# A Nanobody Against an Anti-Sigma Factor Antagonist

The target is an anti-sigma factor antagonist from Pelagibacter.

Target sequence, numbered from its first residue: MSYPEKTENDVLIITANGEIDLENSGGLREQIASALDANTAVSIIMSDVAYIDSSGVAALIESKQRAGEGGKEFKIIKPSEAVLSVIKLAKLDSFFDIEN

Starting nanobody, numbered straight along the chain rather than by an antibody scheme: QVQLVETGGGLVQAGGSLRLSCVASGGTSNINTVGWFRQAPGKERDFVAGIEFYFDSTYYQDSVKGRFTISRDNAKNTVYLQMNSLKPEDTAVYYCKAPYRPSPGSLRANAVWGRGTLVTVSS

Computed backbone of the complex, before any changes:
């Protein structure tokens, strides 16, 4: 299944929620990849993401790398405390473009 | 505020080489990626090459792969684009770009662009 999408100011915005784990990280990766193929800037709002594991983090890493391959932008917006804690623990907070 | 300045453009014969520099100043610790873009007359601005600072990953548009090399000197806050085997099709104004967030909560990825440097490749 896919998360809601909205285009605002030439940015495709994906609003994620719930738990991101092995069951759905592949779908998230594919959704972001499709968004990056069609847009020069993609953002993911993660304020309602209650949980993320290593598979979800890998999907985010791959998404940032895919954006780099096309000279495009990928931003994480308002990560929940759970998401931010995992990113910081993995020492990836300088790798990602994080807002708030 | 972050500022980017490109240098190194000029006129060169086909088959020649040029090295472009992108010097960053002001708040540079917040820069994690720099890209080179180019705009030929009458065309949209196109991605050329990029470098991501965390893993030192490099990316290239297919048409320049093998001919152009992006690199950086962190001590000088400078990103380079070495352009070899230049073709008339490479003629363009070359810009460097970095992400920048002038205000909290912005949904748009605000970019800082340099002023551009003209590269002309004659046959």

Every structure and every binding effect described here was calculated by computer; none was measured in a laboratory.

1. The first round makes two changes to the nanobody's binding loops. Y59W, in the second loop (CDR2), swaps one aromatic side chain for a larger one. R101N, in the third loop (CDR3), removes a positive charge. The model cannot place the parent sequence reliably on the target, so what Y59 and R101 touch is unknown. Owing to Y59W and R101N together, the complex is predicted to weaken. The new side chains have no dependable placement either, so contacts cannot explain the result, and neither change can be blamed alone. Both are dropped.

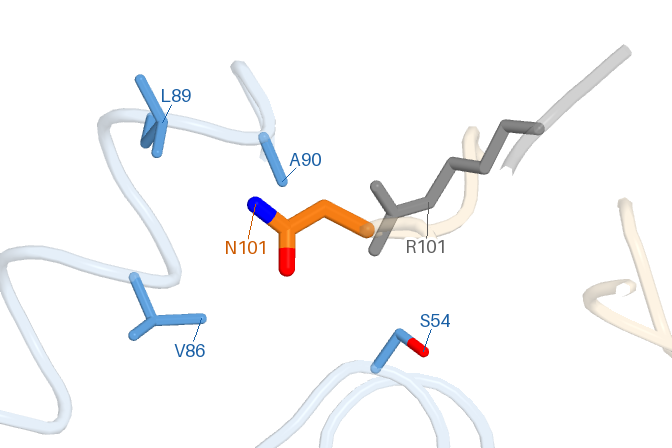
Close-up of R101N, with the old side chain gray, the new one orange and the target's S54, V86, L89 and A90 blue; the old binder is laid onto the new pose. These views use one predicted model apiece and draw its polar contacts as dashes; the text follows the consensus of the predictions, so the two can differ.

2. The second round stays in CDR2 with Y54S and Y59N. Each replaces a large aromatic ring with a small polar side chain. The parent sequence is still the starting nanobody, so the old contacts remain unknown. With Y54S and Y59N, this binder is predicted to grip the target worse. No trustworthy pose emerges, but the loss of two aromatic rings is a plausible cause, since rings offer broad surfaces for packing. The parent sequence stands.

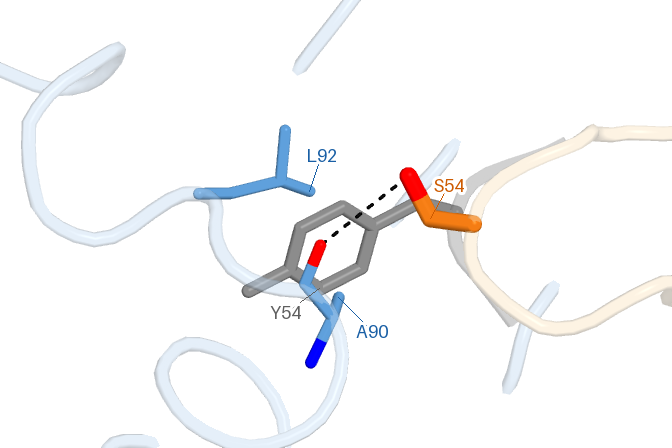
Close-up of Y54S, with the target's A90 and L92 drawn and the old binder laid onto the new pose.

3. Here both changes fall in CDR3: R101T and R108S. Two long, positively charged side chains become short, neutral ones, and again the contacts of the originals cannot be read. For binding to the target, R101T and R108S are predicted to be harmful as a pair. The variant's pose is also unreliable. The target has several acidic residues that could favor a positively charged binder, so the lost charge may matter, though this remains a guess. Neither change is kept.

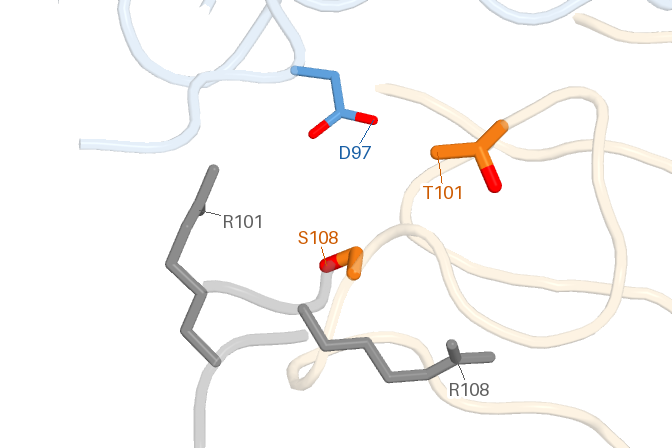
Close-up of R101T and R108S, with the target's D97 drawn and the old binder laid onto the new pose.

4. Attention moves to the first loop, CDR1, with N32D and V34I. The first change adds a negative charge at almost constant size; the second slightly enlarges a greasy side chain. What N32 and V34 do against the target is not yet visible. The modeling suggests that N32D with V34I, versus the parent sequence, loosens binding to the target. With no dependable pose before or after, the cause stays open, and both changes are set aside.

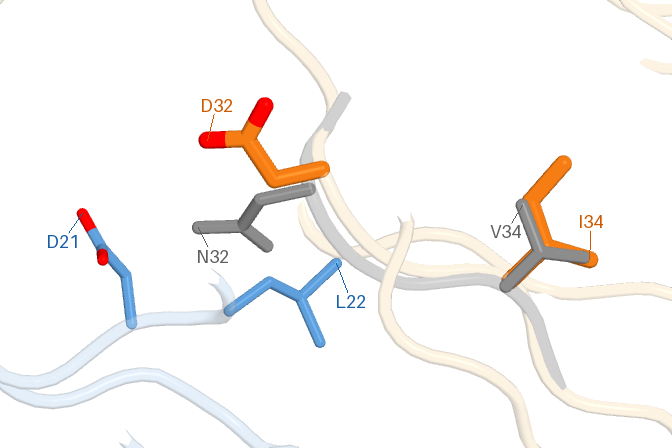
Close-up of N32D and V34I, with the target's D21 and L22 drawn and the old binder laid onto the new pose.

5. N32D returns, now paired with G105D in CDR3. Together they add two negative charges, the second where glycine had no side chain at all. Neither original residue has a known contact. In terms of binding the target, N32D and G105D presumably make the binder inferior to the parent sequence. Once more there is no reliable pose to explain it. N32D has now appeared in two predicted losses, but never by itself, so its own effect is unsettled. The parent sequence is unchanged.

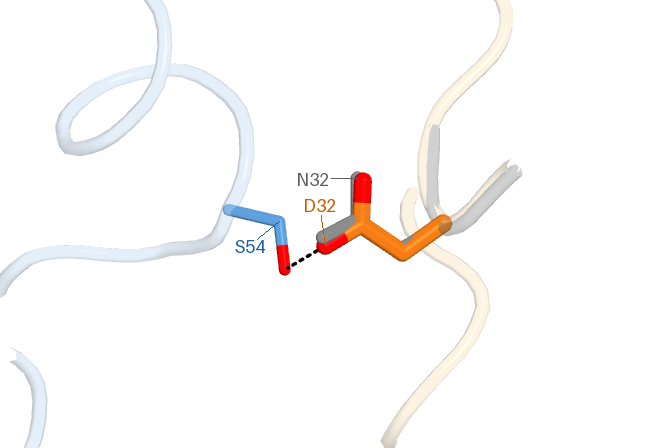
Close-up of N32D, with the target's S54 drawn and the old binder laid onto the new pose.

6. This round tests Y59N alone, which separates it from the Y54S change it accompanied earlier. In CDR2, an aromatic ring gives way to a small polar group; the ring's contacts are still unresolved. Owing to Y59N, the complex is predicted to weaken. Because this is a single change, the loss belongs to position 59. Asparagine keeps some polarity but has no ring, which hints that the ring is what counts. The change is not carried forward.

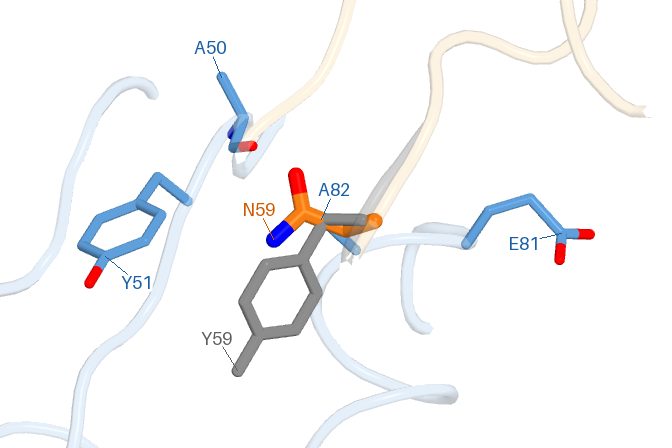
Close-up of Y59N, with the target's A50, Y51, E81 and A82 drawn and the old binder laid onto the new pose.

7. Three changes arrive together. T33D puts a negative charge in CDR1, R101K exchanges one positively charged side chain for another in CDR3, and A109M, also in CDR3, replaces a tiny side chain with a long greasy one. None of the originals has a readable contact. With these three changes, this binder is predicted to grip the target better, and the model now offers a pose it trusts. D33 forms a salt bridge with the target's K64, although it also lies near the like-charged D97. M109 rests against K75 and D97, while K101 has no lasting contact. Opposite charges at D33 and K64 probably help, but the credit is shared. All three changes enter the parent sequence.

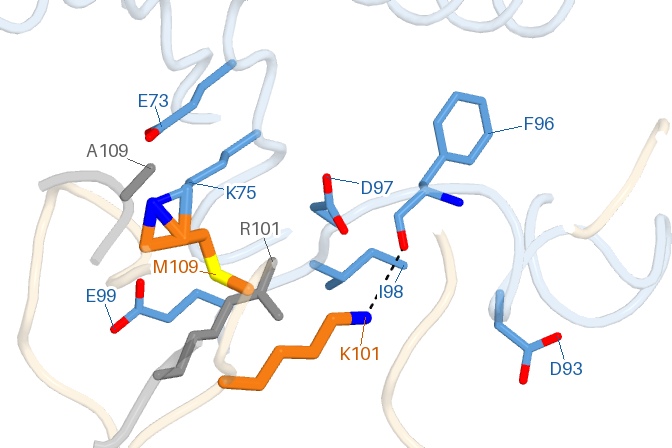
Close-up of R101K and A109M, with the target's E73, K75, D93, F96, D97, I98 and E99 drawn.

8. With a usable pose, CDR2 can be read directly: F55 packs against the target's F95, and Y59 lies against G68 and E69. The round changes both, F55Y adding a polar hydroxyl to the ring and Y59N removing a ring. For binding to the target, F55Y and Y59N are predicted to be strongly harmful together. The trusted pose disappears. Losing the Y59 ring is the likelier culprit, given its earlier solo result, but F55Y is not cleared. The parent sequence keeps F55 and Y59.

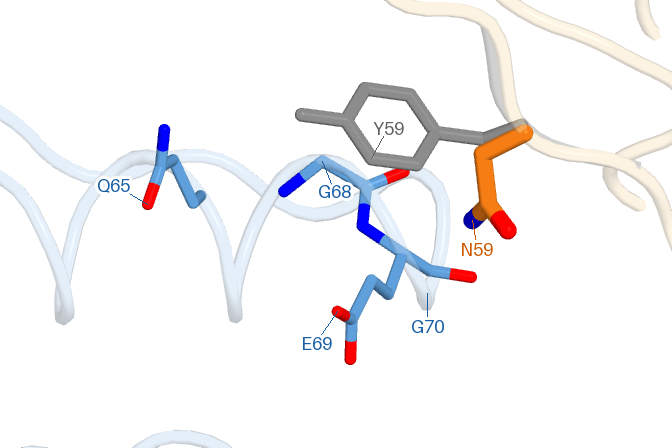
Close-up of Y59N, with the target's Q65, G68, E69 and G70 drawn and the variant laid onto the earlier design's pose.

9. Y59L asks a sharper question of the same position. Leucine is greasy, as a ring is, but it is smaller and not aromatic. The tyrosine it replaces packs on the target's G68 and E69. The modeled complex suggests that Y59L, versus the parent sequence, loosens binding to the target by a wide margin. No reliable pose survives. Greasiness alone therefore seems a poor substitute for tyrosine's flat ring with its polar tip. Y59 stays.

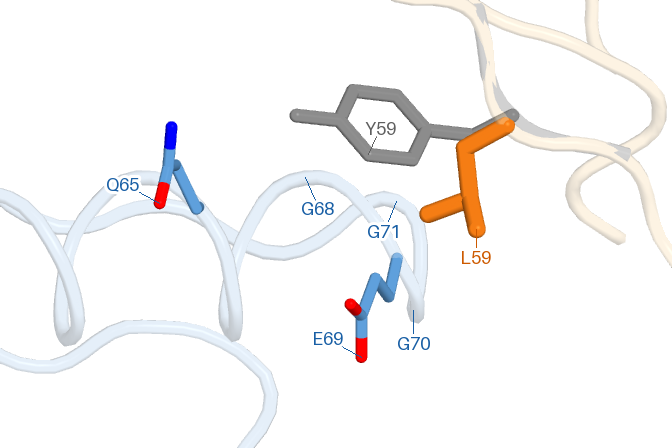
Close-up of Y59L, with the target's Q65, G68, E69, G70 and G71 drawn and the variant laid onto the earlier design's pose.

10. Two neighbors in CDR3 change: M109L, which shortens a greasy side chain, and N110D, which adds a negative charge. M109 packs on the target's K75 and D97, whereas N110 has no lasting contact. In terms of binding the target, M109L and N110D presumably make the binder superior to the parent sequence. L109 keeps both old neighbors, adds packing on E73, and its backbone gains a hydrogen bond to E73. D110 still touches nothing steadily. The more compact leucine may let the loop sit closer, but the two changes were not separated. Both join the parent sequence.

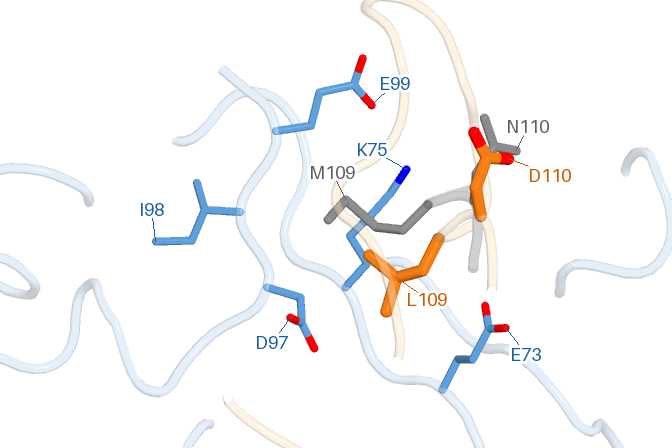
Close-up of M109L and N110D, with the target's E73, K75, D97, I98 and E99 drawn.

11. P99L is a single change near the start of CDR3. It replaces a proline, which restricts the backbone, with a more flexible leucine. P99 makes no steady contact with the target. Owing to P99L, the complex is predicted to strengthen greatly. L99 touches nothing steadily either, so its own contacts cannot explain the gain. Instead, the whole pose shifts. The side chain of K101 now hydrogen-bonds to the backbone of the target's D93 and F96 and packs on S94, and D33 is no longer crowded by D97. Backbone hydrogen bonds from G105 to E99 and from S106 to K75 are lost. A freer loop may be what allows this exchange. L99 is carried forward.

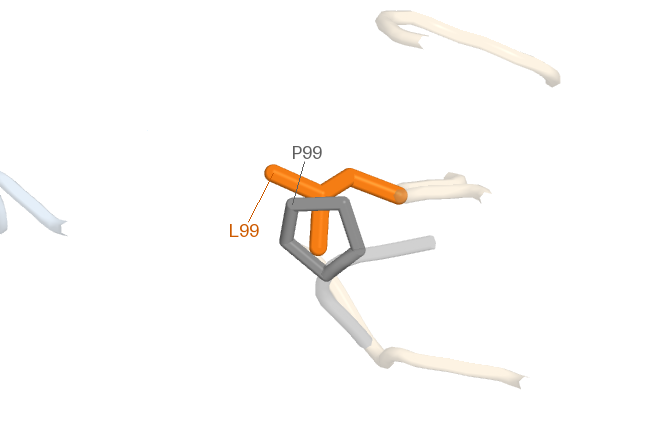
Close-up of P99L, with no target residue close enough to be drawn.

12. Three adjacent CDR3 residues change: L107N, R108L and L109H. In the parent sequence, L107 packs on the target's L84 and I98, and the backbones of L107 and R108 both hydrogen-bond with that of I98. L109 packs on D97 and hydrogen-bonds to it through its backbone. With these three changes, this binder is predicted to grip the target far worse, and the trusted pose is gone. Polar asparagine is a poor match for the greasy pair L84 and I98, a likely part of the loss, though the round cannot divide the blame. The parent sequence is retained.

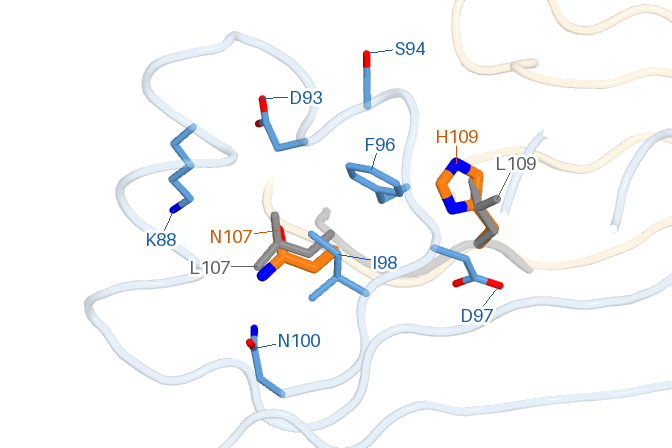
Close-up of L107N and L109H, with the target's K88, D93, S94, F96, D97, I98 and N100 drawn.

13. D33T takes away the CDR1 charge that forms a salt bridge with the target's K64. Its partner, A111P in CDR3, replaces a residue with no steady contact. For binding to the target, D33T and A111P are predicted to be inconsequential. T33 only grazes K64, and P111 adds nothing lasting. Meanwhile, the side chain of the binder's N32 gains hydrogen bonds to K64 and to the backbone of F95, which may offset the lost salt bridge. With no predicted gain, the parent sequence keeps D33 and A111.

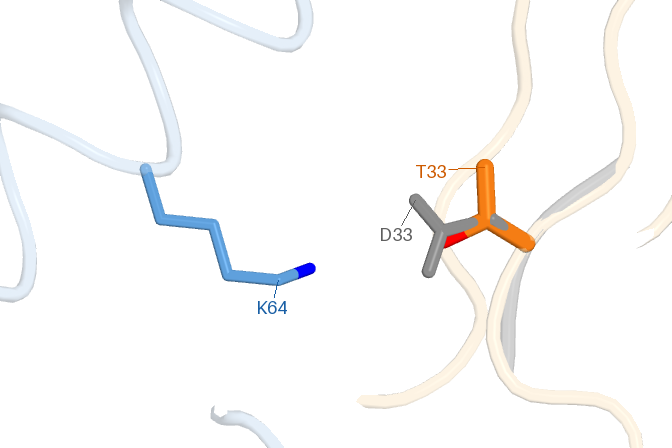
Close-up of D33T, with the target's K64 drawn.

14. Two aromatic residues of CDR2 become smaller greasy ones: Y54V and F55L. The side chain of Y54 hydrogen-bonds to the backbone of the target's K91, and its ring packs on L92 and F95. F55 packs on I61 and F95. The modeled complex suggests that Y54V with F55L, versus the parent sequence, loosens binding to the target. V54 and L55 both still reach F95, but the contacts with K91, L92 and I61 are gone. Y59 picks up packing on Q65, evidently not enough to compensate. Smaller side chains probably cover less of this greasy patch. Both aromatics are kept.

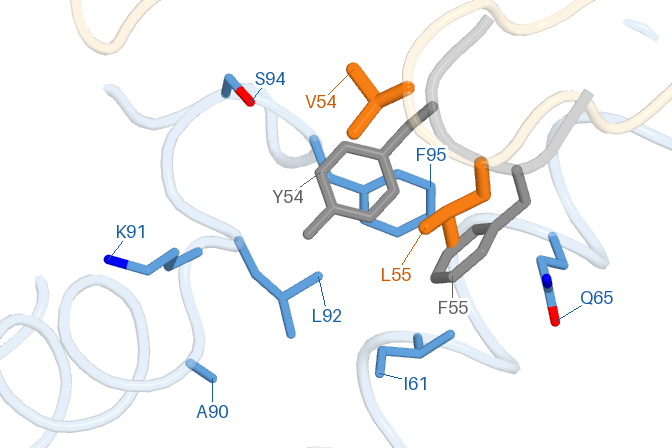
Close-up of Y54V and F55L, with the target's I61, Q65, A90, K91, L92, S94 and F95 drawn.

15. One change is made in each loop: N32Q, Y54D and L109Y. The side chain of N32 hydrogen-bonds to the backbone of the target's S94. Y54 bonds to the backbone of K91 and packs on L92 and F95, while L109 engages D97 through packing and a backbone hydrogen bond. In terms of binding the target, this trio presumably makes the binder far inferior to the parent sequence. No dependable pose remains. Placing a charged aspartate where a ring met L92 and F95 is one likely fault, but three changes share the result. None is adopted.

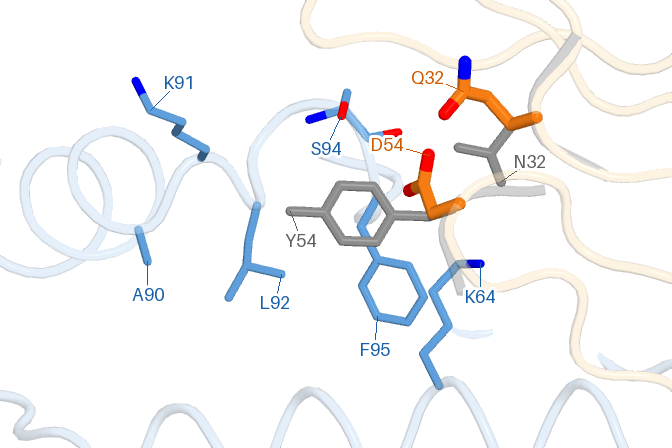
Close-up of Y54D and N32Q, with the target's K64, A90, K91, L92, S94 and F95 drawn and the variant laid onto the earlier design's pose.

16. Y54E tests an acidic side chain at position 54 without companions. The tyrosine it removes holds the backbone of the target's K91 and packs on L92 and F95. Owing to Y54E, the complex is predicted to weaken greatly. E54 does find a hydrogen bond to S94 and still packs on F95, but it loses K91 and L92. A charged, non-aromatic side chain is presumably a weak partner for greasy L92 and F95. Y54 remains.

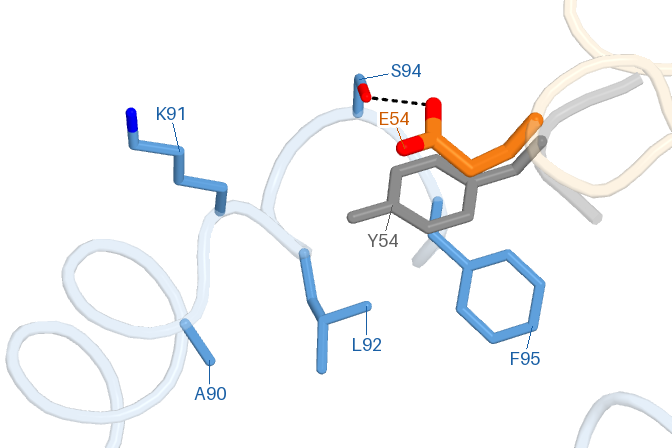
Close-up of Y54E, with the target's A90, K91, L92, S94 and F95 drawn.

17. L107I looks like the mildest of changes: leucine and isoleucine have the same size and greasiness and differ only in where the side chain branches. L107 packs on the target's L84 and I98, and its backbone bonds with that of I98. With L107I, this binder is predicted to grip the target far worse. I107 keeps the backbone bond and the packing on I98 but loses L84, and K101 loses its bond to the backbone of F96. Shape, rather than polarity, is the probable issue. L107 stays.

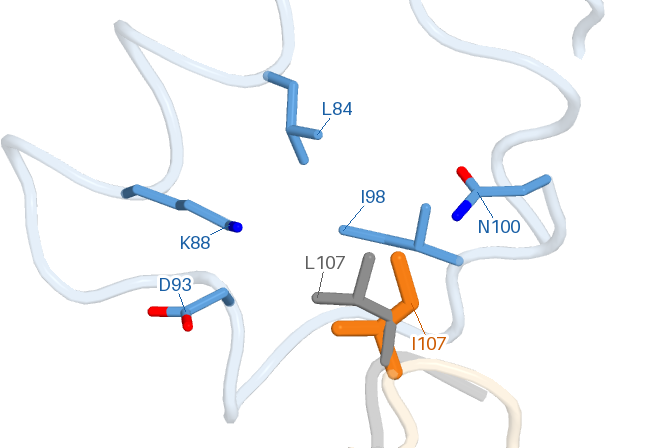
Close-up of L107I, with the target's L84, K88, D93, I98 and N100 drawn.

18. L109A trims a CDR3 side chain to a stub. L109 packs on the target's D97, and its backbone hydrogen-bonds to the same residue. For binding to the target, L109A is predicted to be inconsequential. A109 retains both interactions, and the framework residue F37 gains packing on G71. The hydrogen bond comes from the backbone, so it need not depend on a large side chain. As the change brings no predicted gain, the parent sequence keeps L109.

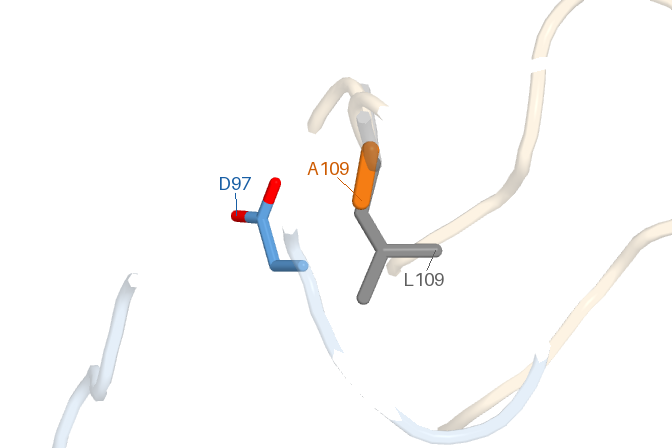
Close-up of L109A, with the target's D97 drawn.

19. Y59P returns to the CDR2 tyrosine that packs on the target's G68 and E69, replacing it with a small, rigid residue that has no aromatic ring. The modeled complex suggests that Y59P, versus the parent sequence, loosens binding to the target greatly. The reliable pose is lost, in keeping with a need for the tyrosine ring. Y59 is retained.

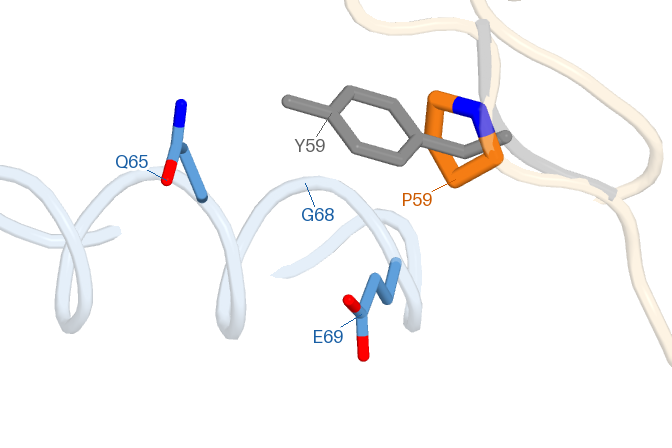
Close-up of Y59P, with the target's Q65, G68 and E69 drawn and the variant laid onto the earlier design's pose.

The overall best design is therefore the parent sequence that has stood since P99L was accepted. It differs from the starting nanobody by T33D, P99L, R101K, A109L and N110D, and its binding is predicted to be far better.

Best design: QVQLVETGGGLVQAGGSLRLSCVASGGTSNINDVGWFRQAPGKERDFVAGIEFYFDSTYYQDSVKGRFTISRDNAKNTVYLQMNSLKPEDTAVYYCKALYKPSPGSLRLDAVWGRGTLVTVSS

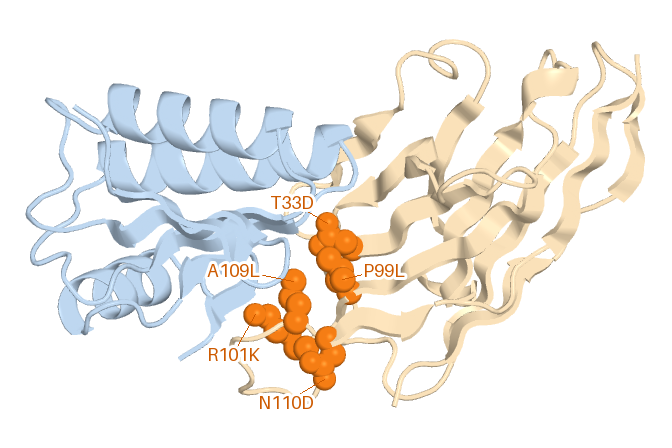
The whole final complex, with the target pale blue, the binder pale orange and the side chains that differ from the start shown as orange spheres.

What this target wants, as far as the predictions go, is first an aromatic CDR2. They favor tyrosine at 59, against G68 and E69: asparagine, leucine and proline each fail alone, and tryptophan was tried only alongside another change. They also favor tyrosine at 54, whose ring meets L92 and F95 while its hydroxyl can serve the backbone of K91. An acidic residue there is best avoided. Phenylalanine at 55 suits I61 and F95, but its replacements were never tested alone.

In CDR3, position 107 calls for leucine, whose shape fits L84 and I98; even isoleucine is predicted to cost a great deal. Position 101 appears to suit lysine, which reaches the backbone of D93 and F96, though no change there was isolated. Position 99 shows that a residue without contacts can still matter, since replacing its proline seems to reposition the interface. Position 109 tolerates alanine as well as leucine, so its backbone bond to D97 probably matters more than its bulk. Histidine and tyrosine there appeared only in losing combinations.

In CDR1, asparagine at 32 is the safer choice, although its alternatives always came with other changes. Aspartate at 33 pairs with K64 but looks replaceable, because losing it alongside A111P changes little. K97, which forms a salt bridge with E73, and F47, which packs on G70 and G71, also contribute contacts, but neither was varied, so their importance remains untested.